# Fitting an antibody to a YCII-related protein

A surface that mixes nonpolar and charged groups poses a double problem: a binder must cover the greasy patches while giving polar groups suitable partners in place of water. The site here, formed by helices and loops of a YCII-related domain-containing protein from Pseudomonadota, is such a surface. All structures and binding effects below are computed, not measured.

Target sequence: MRWVAIFEPMPQMHAIREQFEPAHLAYLRANQKEILLAGGLRENESAPFGGGLWVLAEMSKARAVELVEQDPYFIHSKRGYKLLQWGKALQEISVTL

The binder is an antibody Fv, with each chain numbered sequentially rather than by an antibody scheme. Each step starts from the best design so far and is compared with it.

Starting design: VH: QVQLVQSGAEVKKPGSSVKVSCKASGGSFSGHRLSWVRQAPGQGLEWMGWILAFIGMTNYAQKFQGRVIITADESSNTAYMELNSLKSEDTAVYYCAKFGGPVSADSGDHILGALDIWGQGTMVTVSS VL: DIVLTQTPLSLPVSLGDQASISCRSSQSLVSSNGTTYLHWYLQKPGQSPKLLIYKASNRLSGVPDRFSGSGSGTDFTLKISRVEAEDLGVYFCSQDLQSPPITFGAGTKLELK

Predicted complex (target, then binder):
Amino acid sequence: MRWVAIFEPMPQMHAIREQFEPAHLAYLRANQKEILLAGGLRENESAPFGGGLWVLAEMSKARAVELVEQDPYFIHSKRGYKLLQWGKALQEISVTL
Amino acid sequence: QVQLVQSGAEVKKPGSSVKVSCKASGGSFSGHRLSWVRQAPGQGLEWMGWILAFIGMTNYAQKFQGRVIITADESSNTAYMELNSLKSEDTAVYYCAKFGGPVSADSGDHILGALDIWGQGTMVTVSS
Amino acid sequence: DIVLTQTPLSLPVSLGDQASISCRSSQSLVSSNGTTYLHWYLQKPGQSPKLLIYKASNRLSGVPDRFSGSGSGTDFTLKISRVEAEDLGVYFCSQDLQSPPITFGAGTKLELK
Repeated sequence: MRWVAIFEPMPQMHAIREQFEPAHLAYLRANQKEILLAGGLRENESAPFGGGLWVLAEMSKARAVELVEQDPYFIHSKRGYKLLQWGKALQEISVTL
Repeated sequence: QVQLVQSGAEVKKPGSSVKVSCKASGGSFSGHRLSWVRQAPGQGLEWMGWILAFIGMTNYAQKFQGRVIITADESSNTAYMELNSLKSEDTAVYYCAKFGGPVSADSGDHILGALDIWGQGTMVTVSS
Repeated sequence: DIVLTQTPLSLPVSLGDQASISCRSSQSLVSSNGTTYLHWYLQKPGQSPKLLIYKASNRLSGVPDRFSGSGSGTDFTLKISRVEAEDLGVYFCSQDLQSPPITFGAGTKLELK
């Protein structure tokens, strides 16, 4: 079963992104077989990206937590997150983003 | 279980440099951060920096910024700490220490923020 | 930097005594994720430090249940219900809420009277 990580918005994330985005992107790239999708979340076009969403491959809960908490953004923010199992509703349909 | 074995004691003159090695056996350190911590004789513990080796990311304590270089060679499972411009105040035991991992496969509990496994320490003496 | 203040710096005991060691942080060690980022280490004479308690109150596997950690926010306590000879040494609290830098308390030496 795959996991979804939903990251809580945090006011200081702007500063953390400015400082650590290159390391964060390197981290995502190095783990791209396990972190299948990653992106920022914002309320609307006028709001900054404060949150984030990851879709993880099939793995143990322990591995999912490791991936989240070794991310440079997490190490420097200690931000809240939810880690939930998710199921694909239409299993026969493939989607490219 | 991972074990960390450090290089032997060194005696150095002021103004020189030292490079201490830390070799992992029984596993790899490249998934978790590795820290260097020092302890002057009769004193407490002082964190110097850590490396996340597989992306080459380092973070240093401000006190050591510009004097310390932490590196890793993943092919040999060995990390290094180089301290430059040595002073007598740098006389200490230098430890490498690995951040821990998950407590169990099914829980979210972990020790990723704590130093679980420590090397035996390397005494560095700086004297004229 | 987050300062950790340990008291007492020296704690003389007899074997079988209860011991209590305090660690006070200059700011809260609880993050917005609800986790407390305080840890306890024991350094026995001539040895490297060893992790005892992580996240304020969790014993590492193999640590005897006579050790207990408690506290939240800025005030933390390590208790030993009955001191044994193998418990003698220096106890350090440490935080990783901010990293860099990880910081340590100055240590509490648990020693025989």

## 1. Heavy-chain Gly31

The replacement of heavy-chain glycine 31 to lysine, in CDR-H1, raises computed binding and is carried forward. Both residues hydrogen-bond to target Gln70 through the backbone. The lysine also brings a positive charge near target Arg63, normally an unfavorable pairing, so the contacts do not explain the gain.

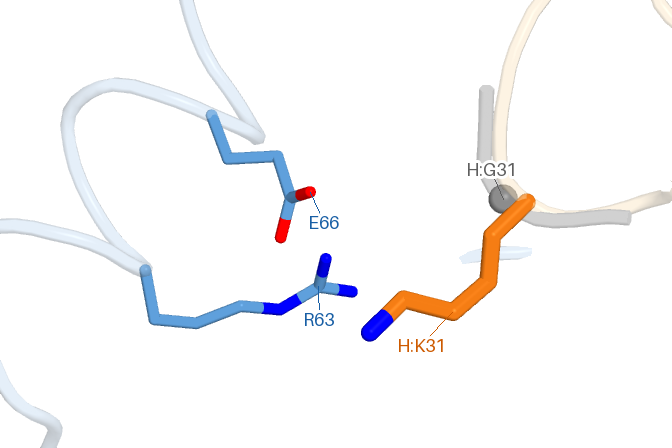
Heavy-chain glycine 31 to lysine near target Arg63 and Glu66, with the old side chain gray, the new one orange and target residues blue, as in every close-up. These views use one predicted model apiece and draw its polar contacts as dashes; the text follows the consensus of the predictions, so the two can differ.

## 2. Light-chain Leu97

With light-chain leucine 97 to aspartate, in CDR-L3, the design ranks worse, so leucine stays. Leucine lies against target Lys78 and hydrogen-bonds to it through the backbone, whereas aspartate only grazes it. Heavy-chain Trp50 also loses target Ile75, although some contacts form elsewhere. An opposite charge seems a poor substitute for nonpolar contact with lysine's long hydrocarbon stem.

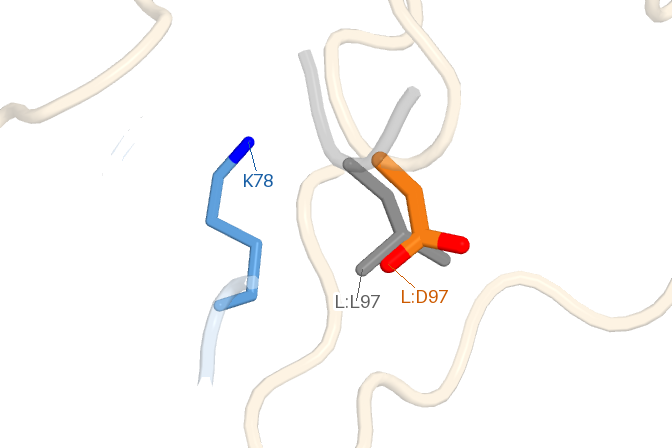
Light-chain leucine 97 to aspartate beside target Lys78.

## 3. Heavy-chain Phe54

Heavy-chain phenylalanine 54 to tryptophan, in CDR-H2, leaves computed binding about the same and is not kept. Phenylalanine covers target Tyr27 and Ala30, while tryptophan retains only Tyr27. The larger ring apparently finds no additional useful surface.

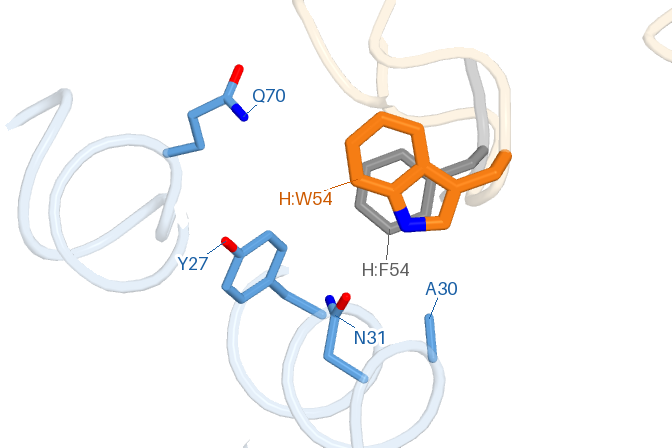
Heavy-chain phenylalanine 54 to tryptophan with target Tyr27, Ala30, Asn31 and Gln70.

## 4. Heavy-chain Leu112

Heavy-chain leucine 112 to isoleucine, in CDR-H3, gives a poorer predicted binder and is dropped. Leucine rests against target Glu66 and Gln70, but isoleucine reaches only Glu66. Since the residues are isomers, shape is the likely cause: isoleucine branches nearer the backbone and places its bulk differently.

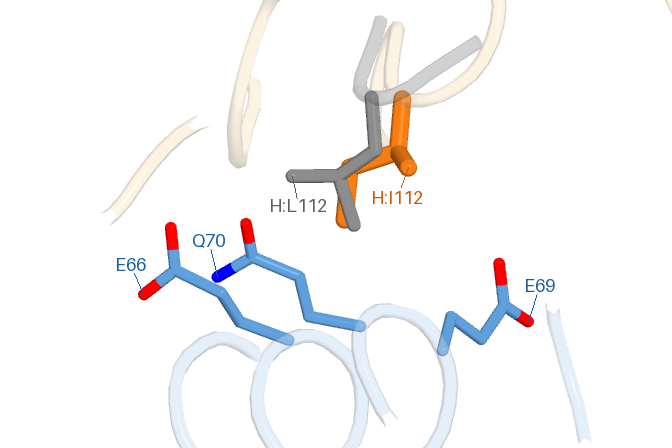
Heavy-chain leucine 112 to isoleucine with target Glu66, Glu69 and Gln70.

## 5. Heavy-chain Phe54 and Met57

Heavy-chain phenylalanine 54 to glutamine comes with methionine 57 to valine, both in CDR-H2. The design is predicted to bind more tightly, and both replacements are carried forward. Gln54 keeps contact with target Ala30 and hydrogen-bonds to target Asn31, while heavy-chain Leu52 takes up the contact with target Tyr27 that the phenylalanine had. The shorter Val57 retains target Ala23 but gives up Phe20 and Pro72. The amide pairing may contribute, though neither replacement can be credited alone.

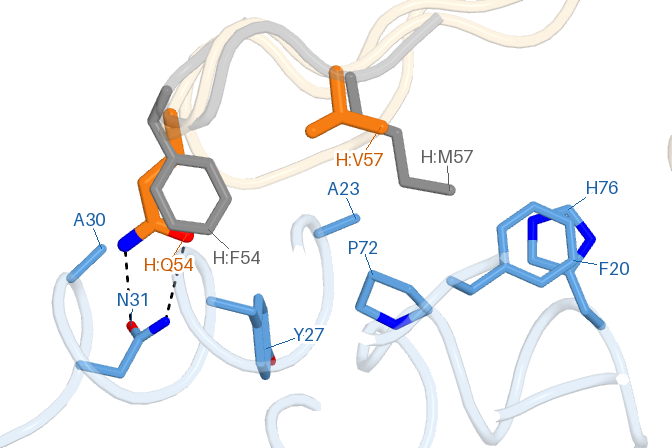
Heavy-chain phenylalanine 54 to glutamine and methionine 57 to valine with target Phe20, Ala23, Tyr27, Ala30, Asn31, Pro72 and His76.

## 6. Light-chain Leu97

After light-chain leucine 97 to phenylalanine, the design ranks about level, and leucine remains. The ring preserves the nonpolar contact and backbone hydrogen bond with target Lys78. Light-chain Ser32 and Asn33 gain contacts around target Gly80 and Tyr81, to no clear benefit. Taken with the aspartate result, this suggests that nonpolar character matters more here than exact shape.

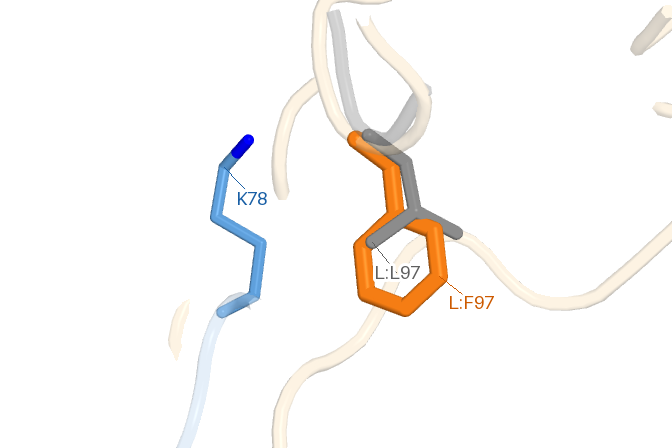
Light-chain leucine 97 to phenylalanine beside target Lys78.

## 7. Heavy-chain Ile55 and Asn59

Heavy-chain isoleucine 55 to phenylalanine and asparagine 59 to glycine, both in CDR-H2, send computed binding sharply down. Neither is kept. Isoleucine sits on target Ala26 and Tyr27, whereas phenylalanine shifts to Tyr27 and Ala30, and heavy-chain Gln54 loses its hold on target Ala30 and Asn31. Glycine cannot supply the hydrogen bond from Asn59 to target His76. Crowding by the ring, the missing amide, or both could be responsible.

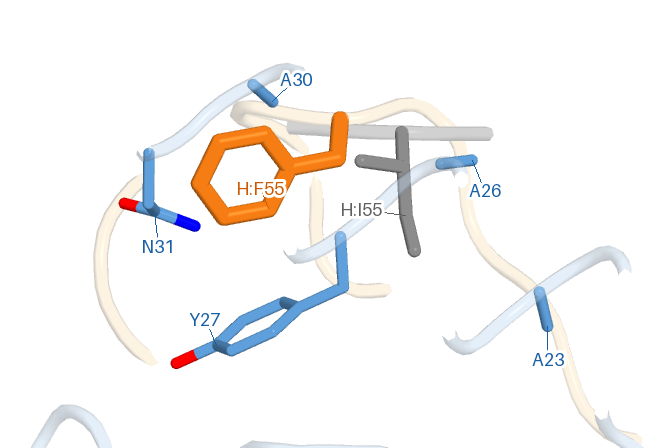
Heavy-chain isoleucine 55 to phenylalanine with target Ala23, Ala26, Tyr27, Ala30 and Asn31.

## 8. Heavy-chain Leu52 and Gly101

Heavy-chain leucine 52 to valine, in CDR-H2, is paired with glycine 101 to proline, in CDR-H3. The result is expected to be a much weaker binder and is discarded. Valine loses leucine's contact with target Tyr27, and proline loses glycine's faint contact with target Glu66. Heavy-chain His32 and Leu112 also let go of Glu66, and light-chain Leu97 loses its hydrogen bond to target Lys78, despite some new contacts nearby. Valine may be too short, or proline's restricted backbone may distort the loop.

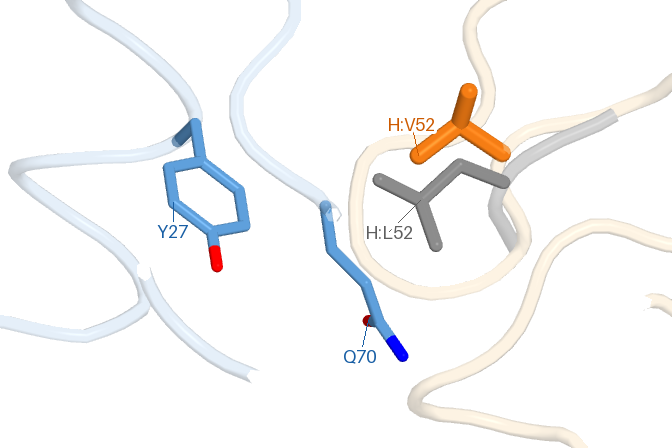
Heavy-chain leucine 52 to valine with target Tyr27 and Gln70.

## 9. Heavy-chain Asn59 and Gly101

Combining heavy-chain asparagine 59 to threonine with glycine 101 to phenylalanine lowers computed binding, so both are dropped. Threonine does not reproduce the hydrogen bond to target His76, and phenylalanine merely brushes target Glu66, as glycine does. The lost bond is a plausible cause, but so is the loss of glycine's flexibility in CDR-H3.

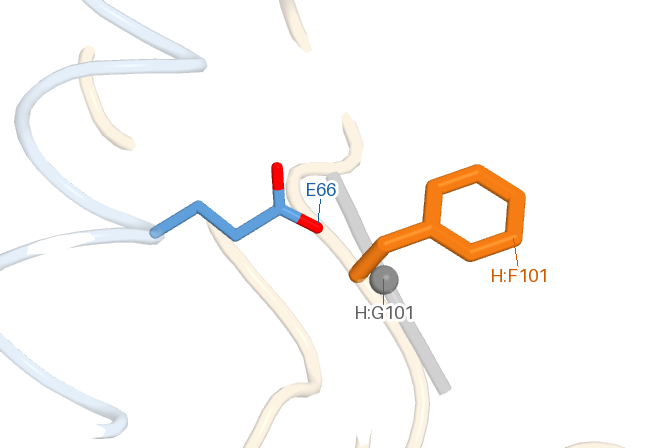
Heavy-chain glycine 101 to phenylalanine near target Glu66.

## 10. Heavy-chain Ser107

Heavy-chain serine 107 to histidine, in CDR-H3, ranks worse, and serine is retained. Serine lies at the fringe of target Lys61 and Ala62, while histidine makes no lasting contact. So small a change in contacts explains little, though the bulkier residue might alter the loop's shape.

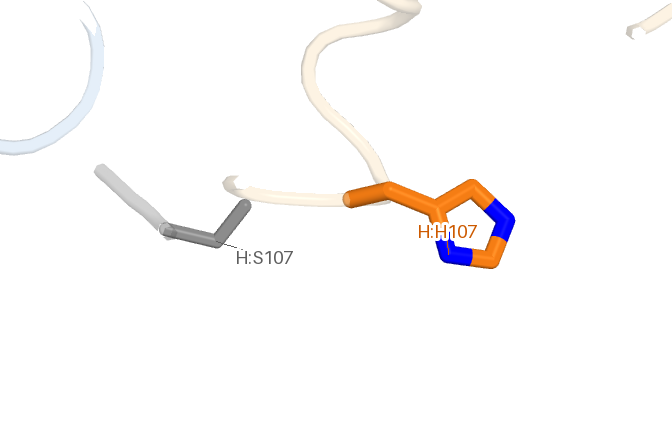
Heavy-chain serine 107 to histidine, with the old binder laid onto the new pose and no target residue near enough to draw.

## 11. Heavy-chain Lys31

Computed binding holds roughly steady with heavy-chain lysine 31 to arginine, so lysine stays. Arginine keeps the backbone hydrogen bond to target Gln70 and now lies against the similarly charged target Arg63. Either long, basic side chain seems acceptable here.

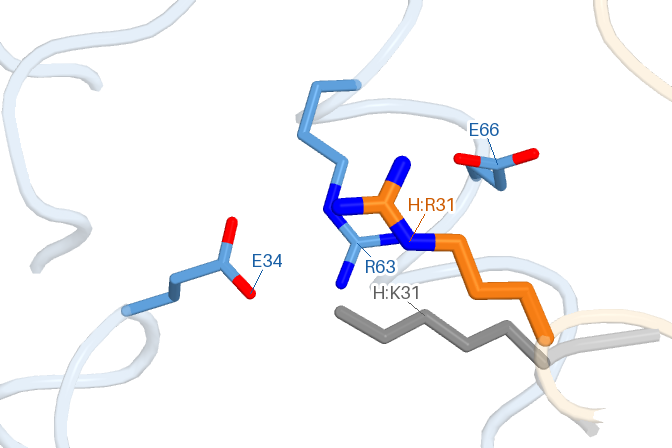
Heavy-chain lysine 31 to arginine with target Glu34, Arg63 and Glu66.

## 12. Heavy-chain Leu52

Heavy-chain leucine 52 to phenylalanine is expected to make a stronger binder and joins the best design so far. Leucine touches target Tyr27, while phenylalanine spans Tyr27 and Gln70. The broad, flat ring probably fills the space between these helical residues more fully, which is consistent with the smaller valine losing contact in step 8.

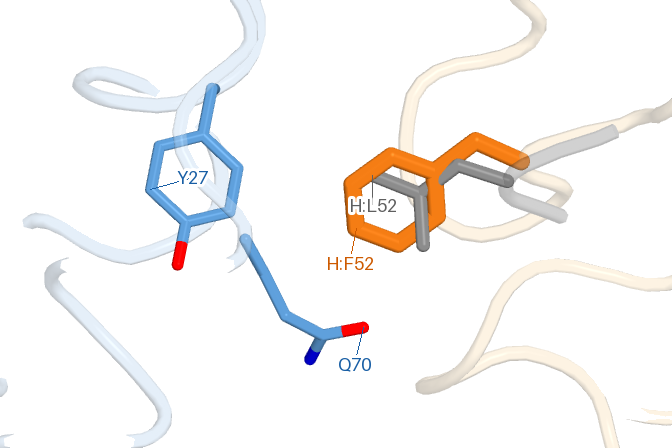
Heavy-chain leucine 52 to phenylalanine with target Tyr27 and Gln70.

## 13. Heavy-chain Asp106

Heavy-chain aspartate 106 to glutamate, in CDR-H3, makes no clear difference to predicted binding and is left out. Both acids only skim target Lys61. The longer side chain preserves the charge but establishes no salt bridge.

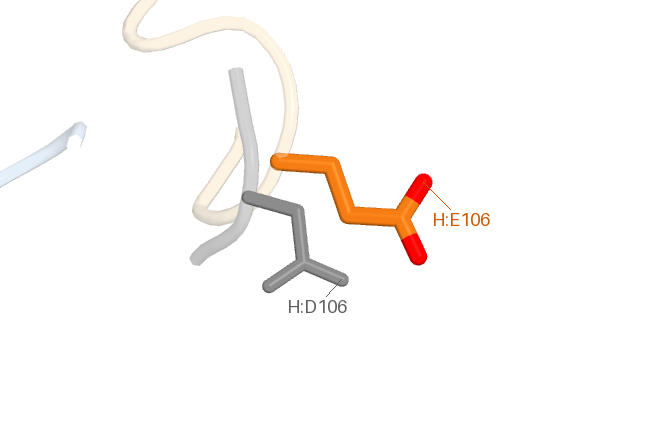
Heavy-chain aspartate 106 to glutamate, with no target residue near enough to draw.

## 14. Light-chain Tyr37 and Asp96

With light-chain tyrosine 37 to isoleucine, in CDR-L1, and aspartate 96 to asparagine, in CDR-L3, the design is predicted to bind far more weakly. Neither is kept. Position 37 still touches target Lys78, and position 96 still bonds to it through the backbone, but light-chain Ser31 and Asn33 lose their hydrogen bonds to that lysine's backbone. Removing an aromatic face, a nearby negative charge, or both may make the surroundings less suitable for the lysine.

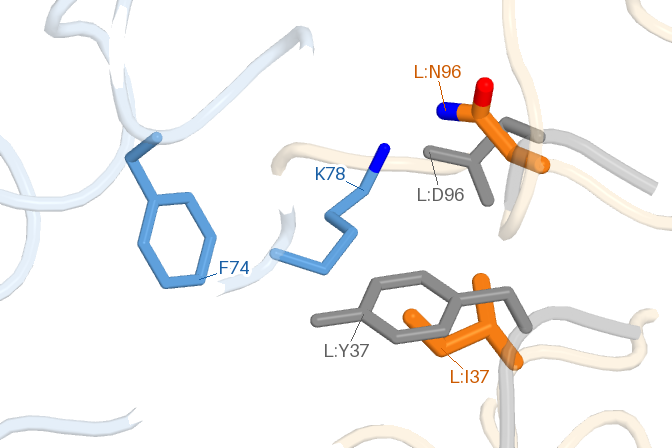
Light-chain tyrosine 37 to isoleucine and aspartate 96 to asparagine with target Phe74 and Lys78.

## 15. Heavy-chain Ala105

Heavy-chain alanine 105 to glutamate, in CDR-H3, ranks about the same and is not adopted. Alanine at this stage only grazes target Ser60 and Ala62. Glutamate hydrogen-bonds to Ser60 and makes a backbone-to-backbone bond with Ala62, while light-chain Ser99 loses its backbone bond to target His76. The changes may cancel, and bonds at an exposed edge often gain little over bonds to water.

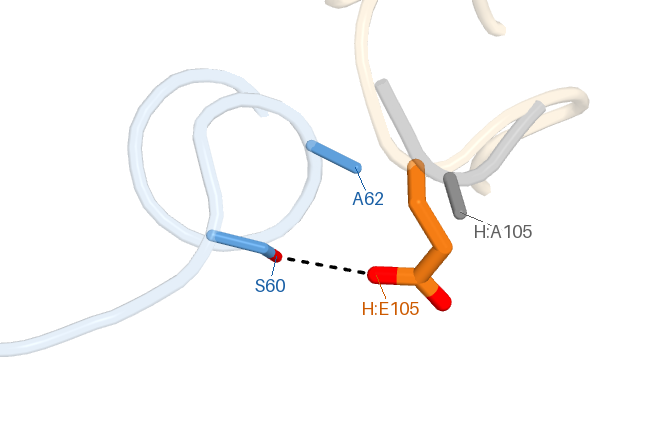
Heavy-chain alanine 105 to glutamate with target Ser60 and Ala62.

## 16. Light-chain Asn33

Light-chain asparagine 33 to histidine, in CDR-L1, yields a comparable predicted binder, and asparagine stays. Histidine trades the hydrogen bond to the backbone of target Lys78 for contact with target Gly80, and light-chain Ser31 also loses its bond to Lys78. These bonds therefore seem dispensable when another contact takes their place.

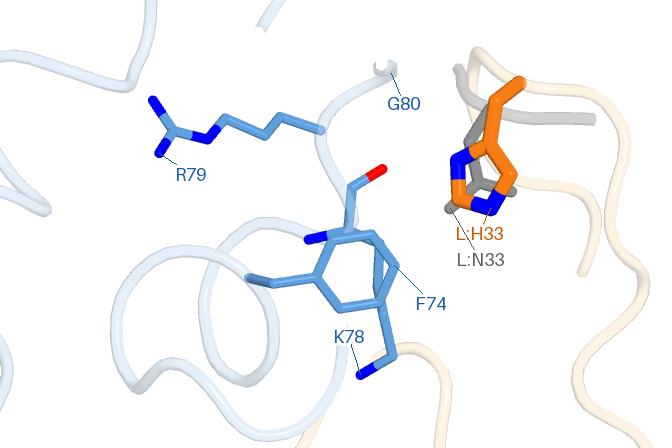
Light-chain asparagine 33 to histidine with target Phe74, Lys78, Arg79 and Gly80.

## 17. Light-chain Asp96

Computed binding goes down with light-chain aspartate 96 to glutamine, so aspartate is retained. The backbone hydrogen bond to target Lys78 survives, but those from light-chain Ser31 and Asn33 disappear. Step 16 tolerates that loss, so the missing negative charge may matter too. This fits both neutral amides tried at position 96, although only glutamine is tested alone.

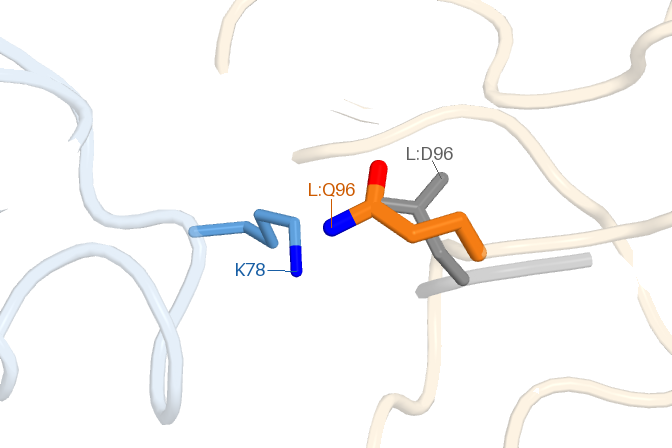
Light-chain aspartate 96 to glutamine beside target Lys78.

## 18. Heavy-chain Ser104

Heavy-chain serine 104 to leucine, in CDR-H3, is a poorer predicted binder and is set aside. Serine lightly touches target Ala62, whereas leucine finds no stable partner on the target. The contacts say little about why, though an exposed greasy side chain may suit this loop less well.

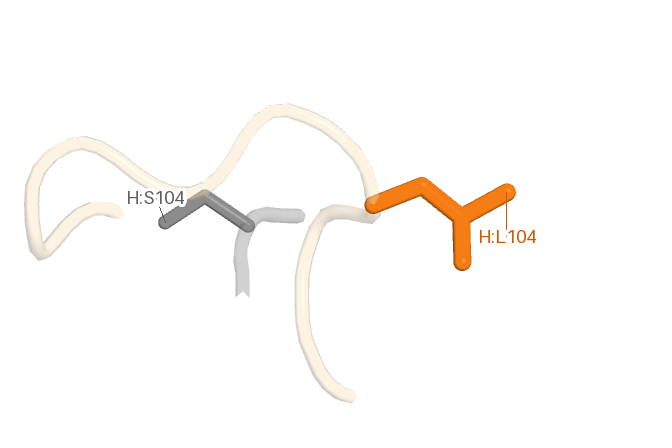
Heavy-chain serine 104 to leucine, with no target residue near enough to draw.

## The final design

The best design overall comes from step 12. It carries heavy-chain Lys31, Phe52, Gln54 and Val57 with the original light chain. It ranks far better than the start, and its interface is predicted with confidence.

Final design: VH: QVQLVQSGAEVKKPGSSVKVSCKASGGSFSKHRLSWVRQAPGQGLEWMGWIFAQIGVTNYAQKFQGRVIITADESSNTAYMELNSLKSEDTAVYYCAKFGGPVSADSGDHILGALDIWGQGTMVTVSS VL: DIVLTQTPLSLPVSLGDQASISCRSSQSLVSSNGTTYLHWYLQKPGQSPKLLIYKASNRLSGVPDRFSGSGSGTDFTLKISRVEAEDLGVYFCSQDLQSPPITFGAGTKLELK

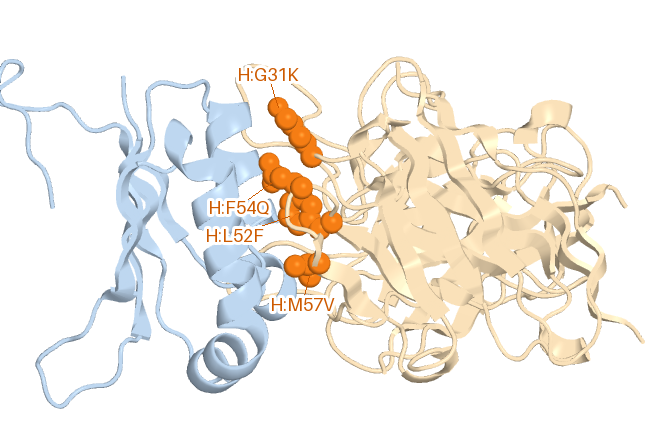
The final complex, with the target pale blue, the binder pale orange and side chains that differ from the start as orange spheres.

## What this target wants

On the target helix bearing Tyr27, the predictions favor an aromatic ring at heavy-chain 52 that also reaches target Gln70. Beside it, heavy-chain Ile55 supplies nonpolar contact, and Gln54 and Val57 are favored as a pair, with the glutamine's amide meeting target Asn31.

Along target Glu66, Glu69 and Gln70, the modelled interface uses hydrogen bonds from heavy-chain His32 and His110, close contact from Pro102 and Leu112, and the backbone of position 31, where lysine or arginine serves. Heavy-chain Arg33 and Trp50 cover target Ile75. Around target Lys78, the predictions favor an acid at light-chain 96 and a sizeable nonpolar residue at 97, with Tyr37 alongside.

The predictions argue against aspartate at light-chain 97, a neutral amide at light-chain 96, isoleucine at heavy-chain 112, and bulky replacements for heavy-chain Ser104 and Ser107. Heavy-chain Ile55, Asn59 and Gly101 and light-chain Tyr37 are safest left alone, though the evidence comes only from paired replacements. Extra contacts at the rim do not by themselves improve computed binding.